Substitutions at a three-helix minibinder's interface with an SCP2 domain-containing protein

The target is an SCP2 domain-containing protein from Actinomycetes, and the sequence used here may be one domain of it. The binder is a minibinder of 73 residues. Every structure and every binding outcome described below is a computed prediction, not a laboratory measurement.

Target sequence: MKPYFNDASEVYQYLGGVFHVADAHPDVGPRLRASGLTFRIDYSRPAAILTVRMRPEGIEVIEGATDVRPDVRLAMSADNGDRFWRGEYNAAVGLATGEVRARGPVSKLLSLLPLAKPVFPIYQEMIAAKDRKAGP

Starting binder sequence: SRSRRVVRRLIRMLRRLLREFRRNRKGASAEAVAKVREAWRELDRIERSGDVGESIRRLLEIFDAIIELLANA

Predicted structure:
Amino acid sequence: MKPYFNDASEVYQYLGGVFHVADAHPDVGPRLRASGLTFRIDYSRPAAILTVRMRPEGIEVIEGATDVRPDVRLAMSADNGDRFWRGEYNAAVGLATGEVRARGPVSKLLSLLPLAKPVFPIYQEMIAAKDRKAGP
Amino acid sequence: SRSRRVVRRLIRMLRRLLREFRRNRKGASAEAVAKVREAWRELDRIERSGDVGESIRRLLEIFDAIIELLANA
């Protein structure tokens, strides 16, 4: 099956970019920043590394290899990352099936899960731009 | 069966989340403590029942309840 994202640059544009949208969101941004959490996602198909730092001054998104130490480290396919932000992927099922692998205090990351829901429709608009660009 | 494996993995994951909540809680309310105990008892009941048909749905409901606890802690 063909991966939805063509390369790591697209993963960073959309799956990284959604955190900039979340940071700017008037209800979601402040709560994410207050968490102080740093997490890393090792995406596959295509391979891409995303490190997200929730700081009082803003959410930093680091693309690729970094010496920044995450609190929580995740691994999953980029297709499942896309499905998650579309609101089409159950995190519990992903963890149970091994499609999402996690190391560290996963409960800290999961406590932020309800904050993703308001972002789902915004991500759907972002990704619709990609689908229109690809054309019929 | 594959469904029984998913049920076992969900139970194991949810127990891990409950243990992490207990370890990291500071000043958790009596209500939160009671909800954790009830969630644990329900996981035990599901595991003993062996009934796969309803178990996944019930486990996902427990997951949602645990997420609410974590988000409000």

In the starting model, the binder's first and third helices lie against two stretches of the target, residues 91–97 and 105–114. This surface is mostly nonpolar, with alanines, leucines, a valine and prolines, and is broken by Ser107 and Ser111. From binder helix 1, Arg9, Leu10, Met13 and Leu17 lie along the target's Ala92, Leu95, Ala96, Ser107 and Leu110, while Arg16 hydrogen-bonds to the backbone of Gly104 and Glu20 to Ser107. From binder helix 3, Leu60 meets the target's Val93, Phe63 and Ile67 cover Ala92, Leu110, Leu113 and Pro114, and Leu70 sits on Ser107 and Ser111. Each trial below changes the best design so far, called the parent.

Trial 1 combines Leu10→Val and Leu70→Gln. In the parent, binder Leu10 rests on the target's Ala92 and Ala96, and Leu70 on its Ser107 and Ser111. Set against the parent, the double variant is predicted to be far inferior, so the parent stays. The model no longer places either side chain reliably. A likely reason is lost nonpolar contact, since valine is smaller and glutamine polar, but the two effects cannot be separated.

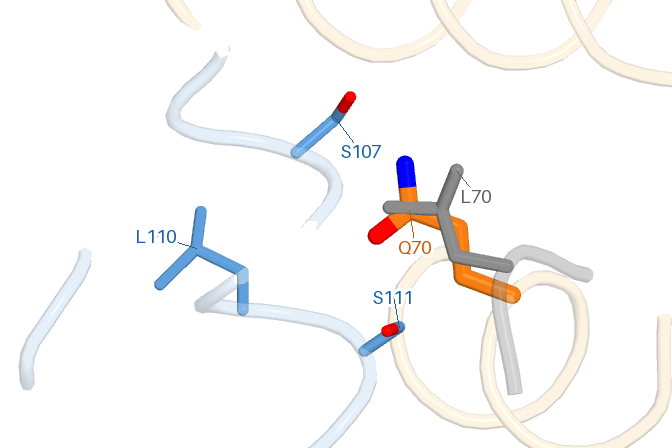
Close-up of Leu70→Gln with target residues Ser107, Leu110 and Ser111; the old side chain is gray, the new one orange and the target's residues blue. Throughout, dashed lines are the polar contacts of just the one model drawn; the description keeps to bonds found in a majority of the models.

Trial 2 makes Leu10→Met alone, at the binder position that covers the target's Ala92 and Ala96. Flag on this substitution: a possible no-op for predicted affinity, and the parent is kept. Met10 still touches Ala96 but loses Ala92. Methionine is also nonpolar and similar in size, which probably explains the small effect.

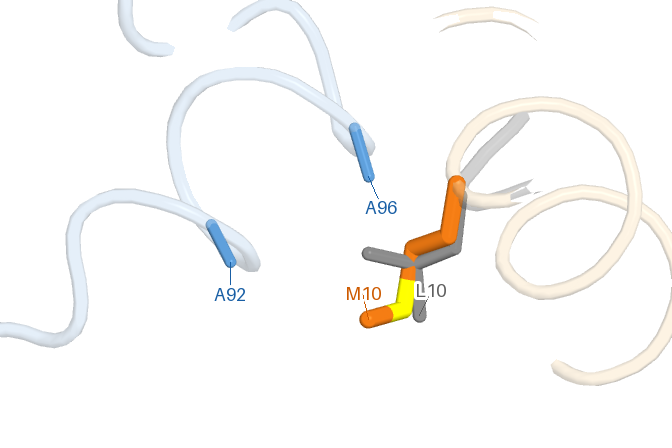
Close-up of Leu10→Met beside target residues Ala92 and Ala96.

Trial 3 makes Leu17→Tyr. The parent's Leu17 lies against the target's Ser107 and Leu110. What is modeled here appears to impair predicted binding, by a plain margin, and the parent stands. Tyr17 touches the same two target residues, so the contacts do not explain the loss.

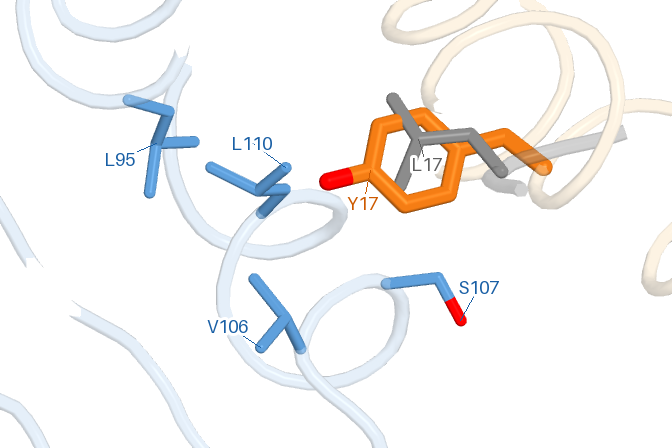
Close-up of Leu17→Tyr with target residues Leu95, Val106, Ser107 and Leu110.

Trial 4 joins Leu10→Met, Arg16→Lys and Leu70→Lys. The old residues are Leu10 on the target's Ala92 and Ala96, Arg16 hydrogen-bonded to the Gly104 backbone, and Leu70 on Ser107 and Ser111. Predicted binding strength seems far lower than the parent's, and the parent is retained. None of the three new side chains has a dependable position. Methionine was tolerated alone, so suspicion falls on the lysines, perhaps most on the charge replacing nonpolar Leu70, though neither was tested separately.

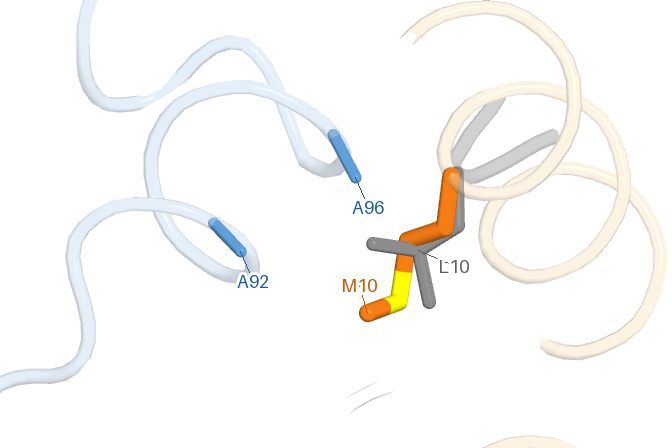
Close-up of Leu10→Met, one of three substitutions in this variant, with target residues Ala92 and Ala96.

Trial 5 pairs Leu60→Asn with Leu70→Phe. Leu60 touches the target's Val93, and Leu70 its Ser107 and Ser111. Set against the parent, this variant is predicted to be superior, and it becomes the new parent. Asn60 now hydrogen-bonds to the target's Asn90, and Phe70 keeps both serines. Elsewhere Leu10 gains Val93, while Met13 loses Leu95 and Leu17 loses Ser107. A polar partner for Asn90 and a larger aromatic ring over the serines could each help; the pair does not show which matters more.

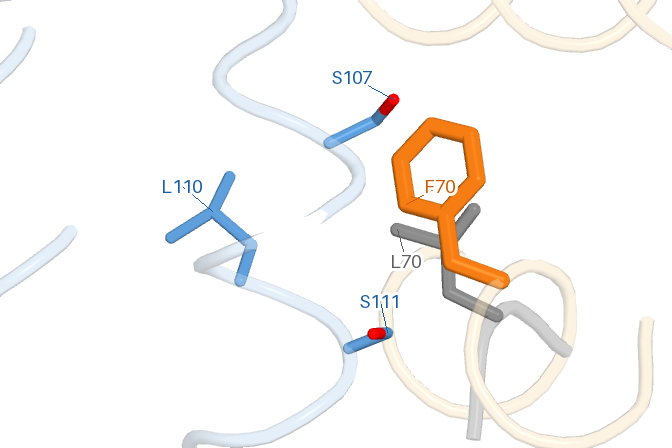
Close-up of Leu70→Phe with target residues Ser107, Leu110 and Ser111.

Trial 6 brings together Leu10→Phe, Ile67→Gln and Phe70→Val. In the new parent, Leu10 covers the target's Ala92, Val93 and Ala96, Ile67 covers Leu110 and Pro114, and Phe70 covers Ser107 and Ser111. Flag on this triple change: a possible loss of predicted affinity, and a large one, so the parent is unchanged. The model is unsure where all three new side chains go. Polar glutamine facing leucine and proline, and a smaller residue at 70, are plausible causes, but the blame cannot be divided.

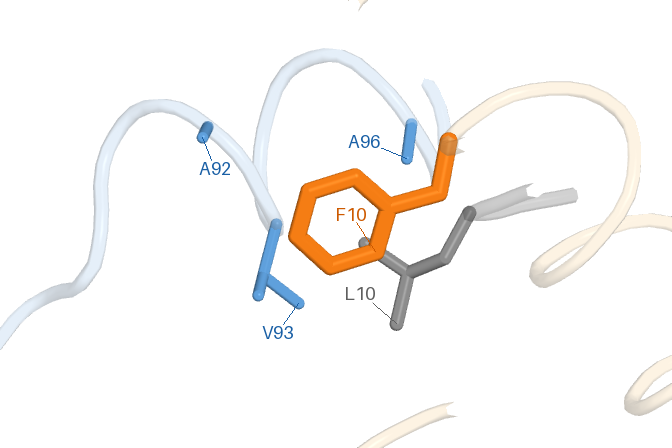
Close-up of Leu10→Phe with target residues Ala92, Val93 and Ala96.

Trial 7 applies Asn60→Ser, Ile67→Met and Phe70→Thr. Asn60 hydrogen-bonds to the target's Asn90, Ile67 lies on Leu110 and Pro114, and Phe70 on Ser107 and Ser111. The modeled variant appears to impair predicted binding severely, and the parent remains. Ser60 keeps the hydrogen bond and Met67 keeps both contacts, whereas Thr70 only grazes Ser111. The shrunken side chain at 70 is therefore the likeliest weakness, though not an isolated one.

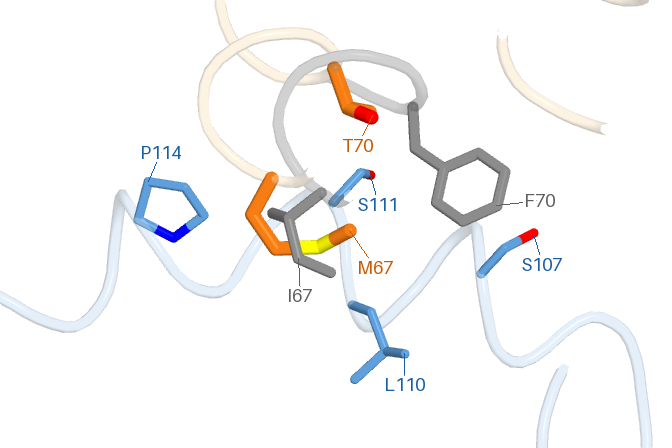
Close-up of Ile67→Met and Phe70→Thr with target residues Ser107, Leu110, Ser111 and Pro114.

Trial 8 couples Glu20→Ala with Phe63→Leu. Glu20 hydrogen-bonds to the target's Ser107 and lies against it; Phe63 spans Ala92, Leu95, Leu110 and Leu113. Predicted binding strength seems far lower than the parent's, which is kept. Neither new residue is placed with confidence. Alanine cannot make the side-chain hydrogen bond and leucine lacks the aromatic ring, so either loss, or both, may be responsible.

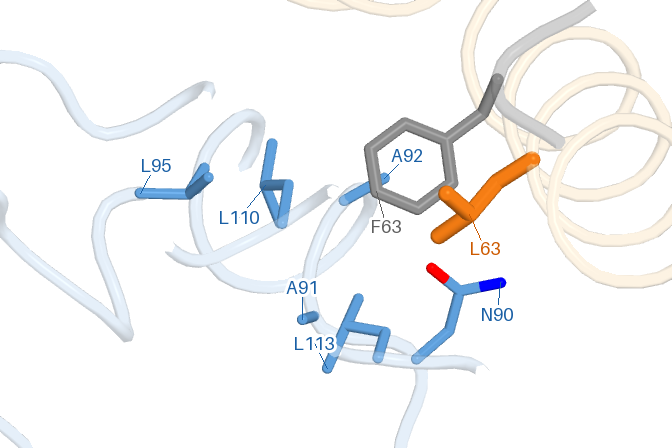
Close-up of Phe63→Leu with target residues Asn90, Ala91, Ala92, Leu95, Leu110 and Leu113.

Trial 9 unites Leu10→Met, Leu17→Tyr and Ala39→Leu. Leu10 touches the target's Ala92, Val93 and Ala96, Leu17 touches Leu110, and Ala39, on helix 2, has no steady target contact. Set against the parent, the triple variant is predicted to be superior, and it is carried forward. Met10 keeps its three contacts, Tyr17 adds Val106 to Leu110, and Met13 gains Leu95 and Ala96. The wider nonpolar contact may be the reason. Tyr17 was unfavorable alone in an earlier parent, so its value seems to depend on its surroundings.

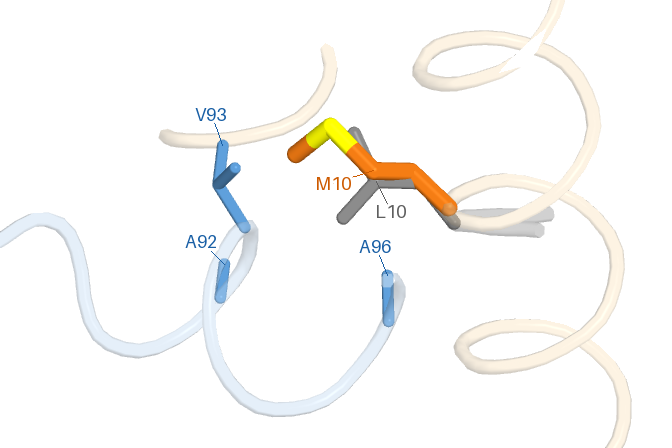
Close-up of Leu10→Met with target residues Ala92, Val93 and Ala96.

Trial 10 makes Ala34→Arg on helix 2, where the alanine has no steady contact with the target. Flag on this substitution: a possible no-op for predicted affinity, leaving the parent in place. Arg34 finds no steady contact either, which fits the lack of effect.

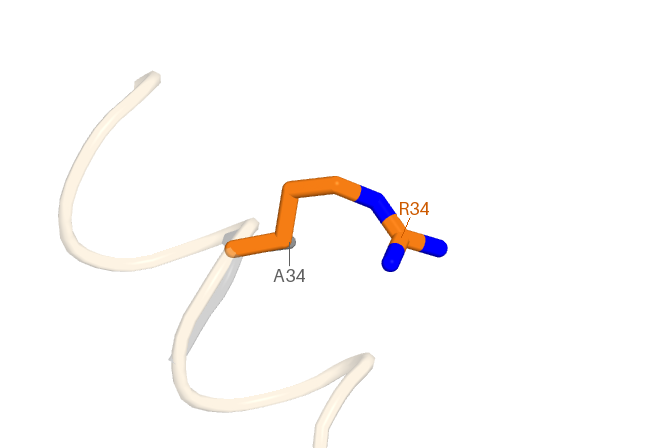
Close-up of Ala34→Arg, with no target residue close enough to be drawn.

Trial 11 combines Met13→Tyr and Tyr17→Glu. Met13 lies on the target's Ala92, Leu95 and Ala96, and Tyr17 on Val106 and Leu110. What is modeled appears to impair predicted binding greatly, so the parent holds. Tyr13 gives up Ala92, Glu17 has only marginal contact with Val106 and Leu110, and Phe70 loses Ser111. A charged residue facing valine and leucine is a likely contributor, but Tyr13 may share the cost.

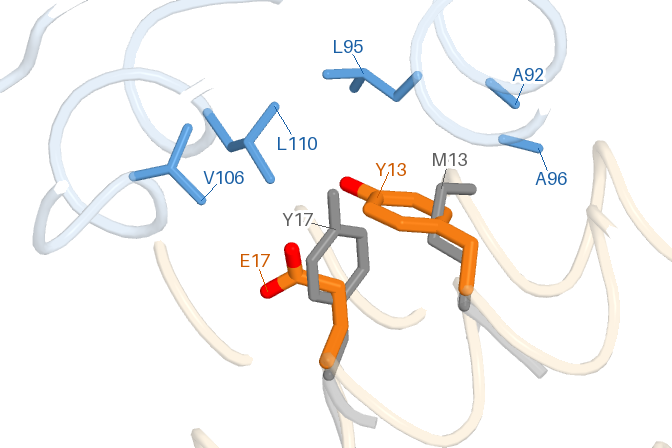
Close-up of Met13→Tyr and Tyr17→Glu with target residues Ala92, Leu95, Ala96, Val106 and Leu110.

Trial 12 makes Val6→Leu near the start of helix 1, where the valine touches the target's Thr97. Predicted binding strength seems higher than the parent's, and this variant becomes the new parent. Leu6 meets Val93 instead of Thr97. The gain belongs to this single change, perhaps because a larger nonpolar side chain now meets a fully nonpolar partner.

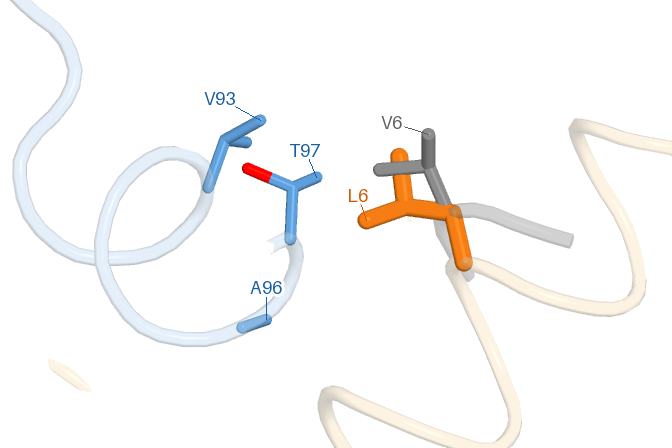
Close-up of Val6→Leu with target residues Val93, Ala96 and Thr97.

Trial 13 joins Met10→Val and Ala71→Tyr. Met10 covers the target's Ala92, Val93 and Ala96, and Ala71 sits against Ser111. Set against the parent, the variant is predicted to be far inferior and is not adopted. Tyr71 gains hydrogen bonds to the target's Arg31 and contacts with Arg31, Pro114 and Leu115. Yet Val10 keeps only Ala96, Phe63 loses Leu95 and Leu113, and Ile67 loses Leu110. The new contacts apparently do not repay the nonpolar ones lost; which substitution causes the damage is unresolved.

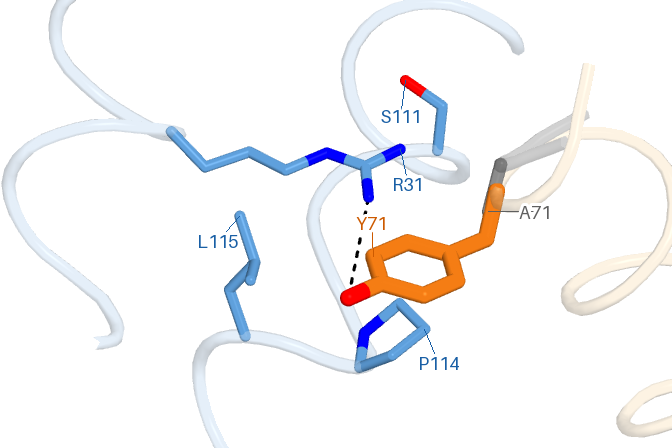
Close-up of Ala71→Tyr with target residues Arg31, Ser111, Pro114 and Leu115.

Trial 14 makes Arg22→Gln on helix 1, at a position without steady target contact. Flag on this substitution: a possible no-op for predicted affinity, and the parent stays. Gln22 makes no steady contact either, so removing this positive charge seems to matter little.

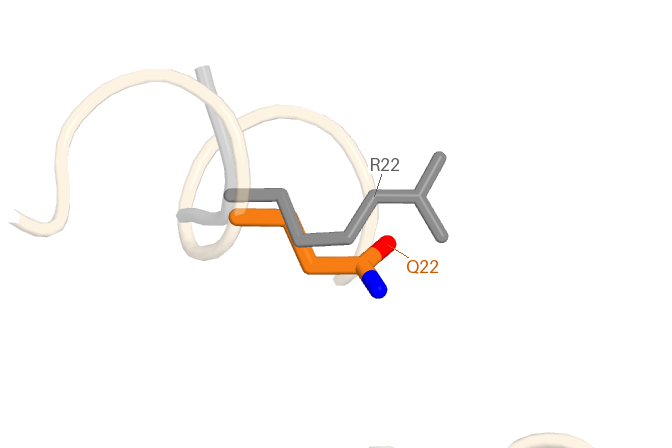
Close-up of Arg22→Gln, with no target residue close enough to be drawn.

Trial 15 makes Ala73→Asn at the binder's last residue, which lies in a loop and has no steady contact with the target. The modeled change appears to leave predicted binding unaffected, and the parent is kept. Asn73 is equally without contact, consistent with that result.

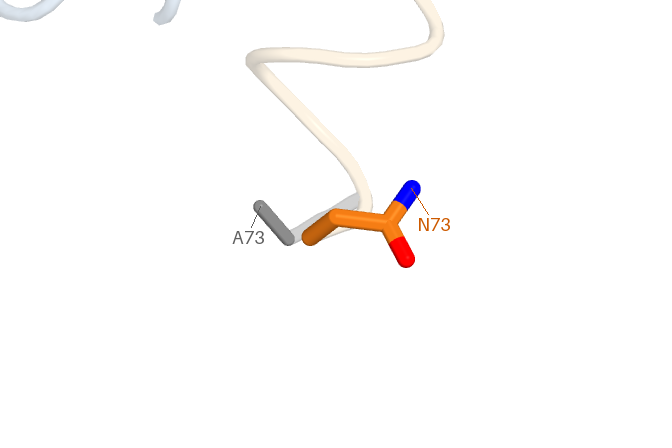
Close-up of Ala73→Asn, with no target residue near enough to appear.

Trial 16 pairs Arg4→Glu with Arg22→Gln, both on helix 1 and both lacking steady target contact. Predicted binding strength seems level with the parent's, which remains. Neither new residue reaches the target steadily, and even the charge reversal at position 4 has no evident effect.

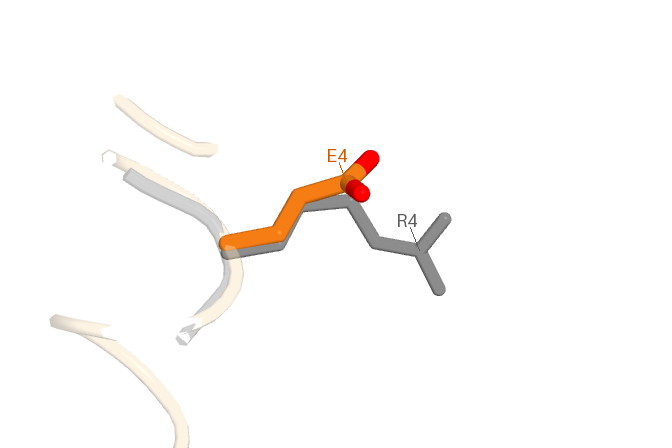
Close-up of Arg4→Glu, with no target residue close enough to be drawn.

Trial 17 puts Ala34→Arg and Ala73→Asn together; neither alanine steadily touches the target. Set against the parent, the double variant is predicted to be indistinguishable, so nothing is carried forward. Both new side chains remain out of steady contact, which suits the neutral outcome.

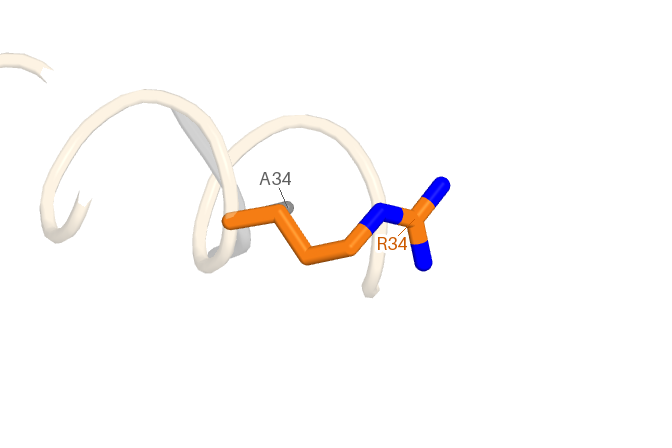
Close-up of Ala34→Arg in the double variant, with no target residue within drawing distance.

Trial 18 combines Glu20→Asn, Phe63→Leu and Glu68→Arg. Glu20 hydrogen-bonds to the target's Ser107, Phe63 covers Ala91, Ala92, Leu95 and Leu113, and Glu68 makes only slight contact with Pro114. Flag on this variant: a possible loss of predicted affinity, again large, and the parent stands. All three new side chains lack a trustworthy placement. Losing the aromatic ring at 63 is one plausible cause, but the trial does not isolate it.

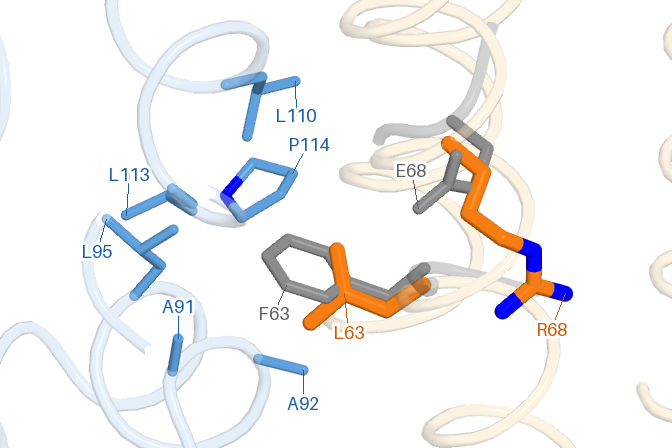
Close-up of Phe63→Leu and Glu68→Arg with target residues Ala91, Ala92, Leu95, Leu110, Leu113 and Pro114.

The best design overall is the one from trial 12. It differs from the start by Val6→Leu, Leu10→Met, Leu17→Tyr, Ala39→Leu, Leu60→Asn and Leu70→Phe, and is predicted to bind far better than the start, with a confidently modeled interface.

Final binder sequence: SRSRRLVRRMIRMLRRYLREFRRNRKGASAEAVAKVRELWRELDRIERSGDVGESIRRLNEIFDAIIELFANA

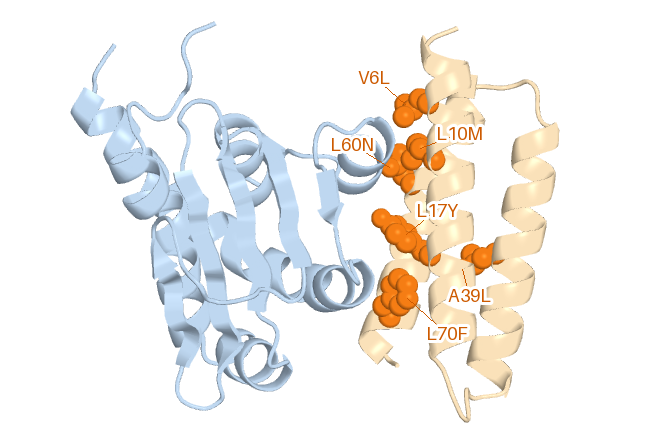
The whole final complex, with the target pale blue, the binder pale orange and the side chains that differ from the start shown as orange spheres.

What this target wants, according to the predictions, is a mostly nonpolar binder face with a few well-placed polar contacts. On helix 1, they favor leucine at 6, facing the target's Val93, and leucine or methionine at 10, over Ala92, Val93 and Ala96. Valine at 10 appears only in variants that fare far worse, as does phenylalanine, always with other changes. Methionine at 13 serves Ala92, Leu95 and Ala96. At 17, near Leu110, tyrosine depends on context, and glutamate is best avoided.

On helix 3, the predictions favor phenylalanine at 63, against Ala91, Ala92, Leu95 and Leu113, and a nonpolar residue such as isoleucine at 67, against Leu110, Leu113 and Pro114. They also favor phenylalanine at 70, over Ser107 and Ser111; glutamine, lysine, valine and threonine there all occur in much weaker combinations. Two polar contacts look worth keeping: Glu20 with Ser107, and Asn60 with Asn90. Because most of these changes came in groups, the individual preferences remain tentative, with leucine at 6 the clearest single gain. Positions 4, 22, 34 and 73 lie outside the steady contacts, and the substitutions tried there make little predicted difference.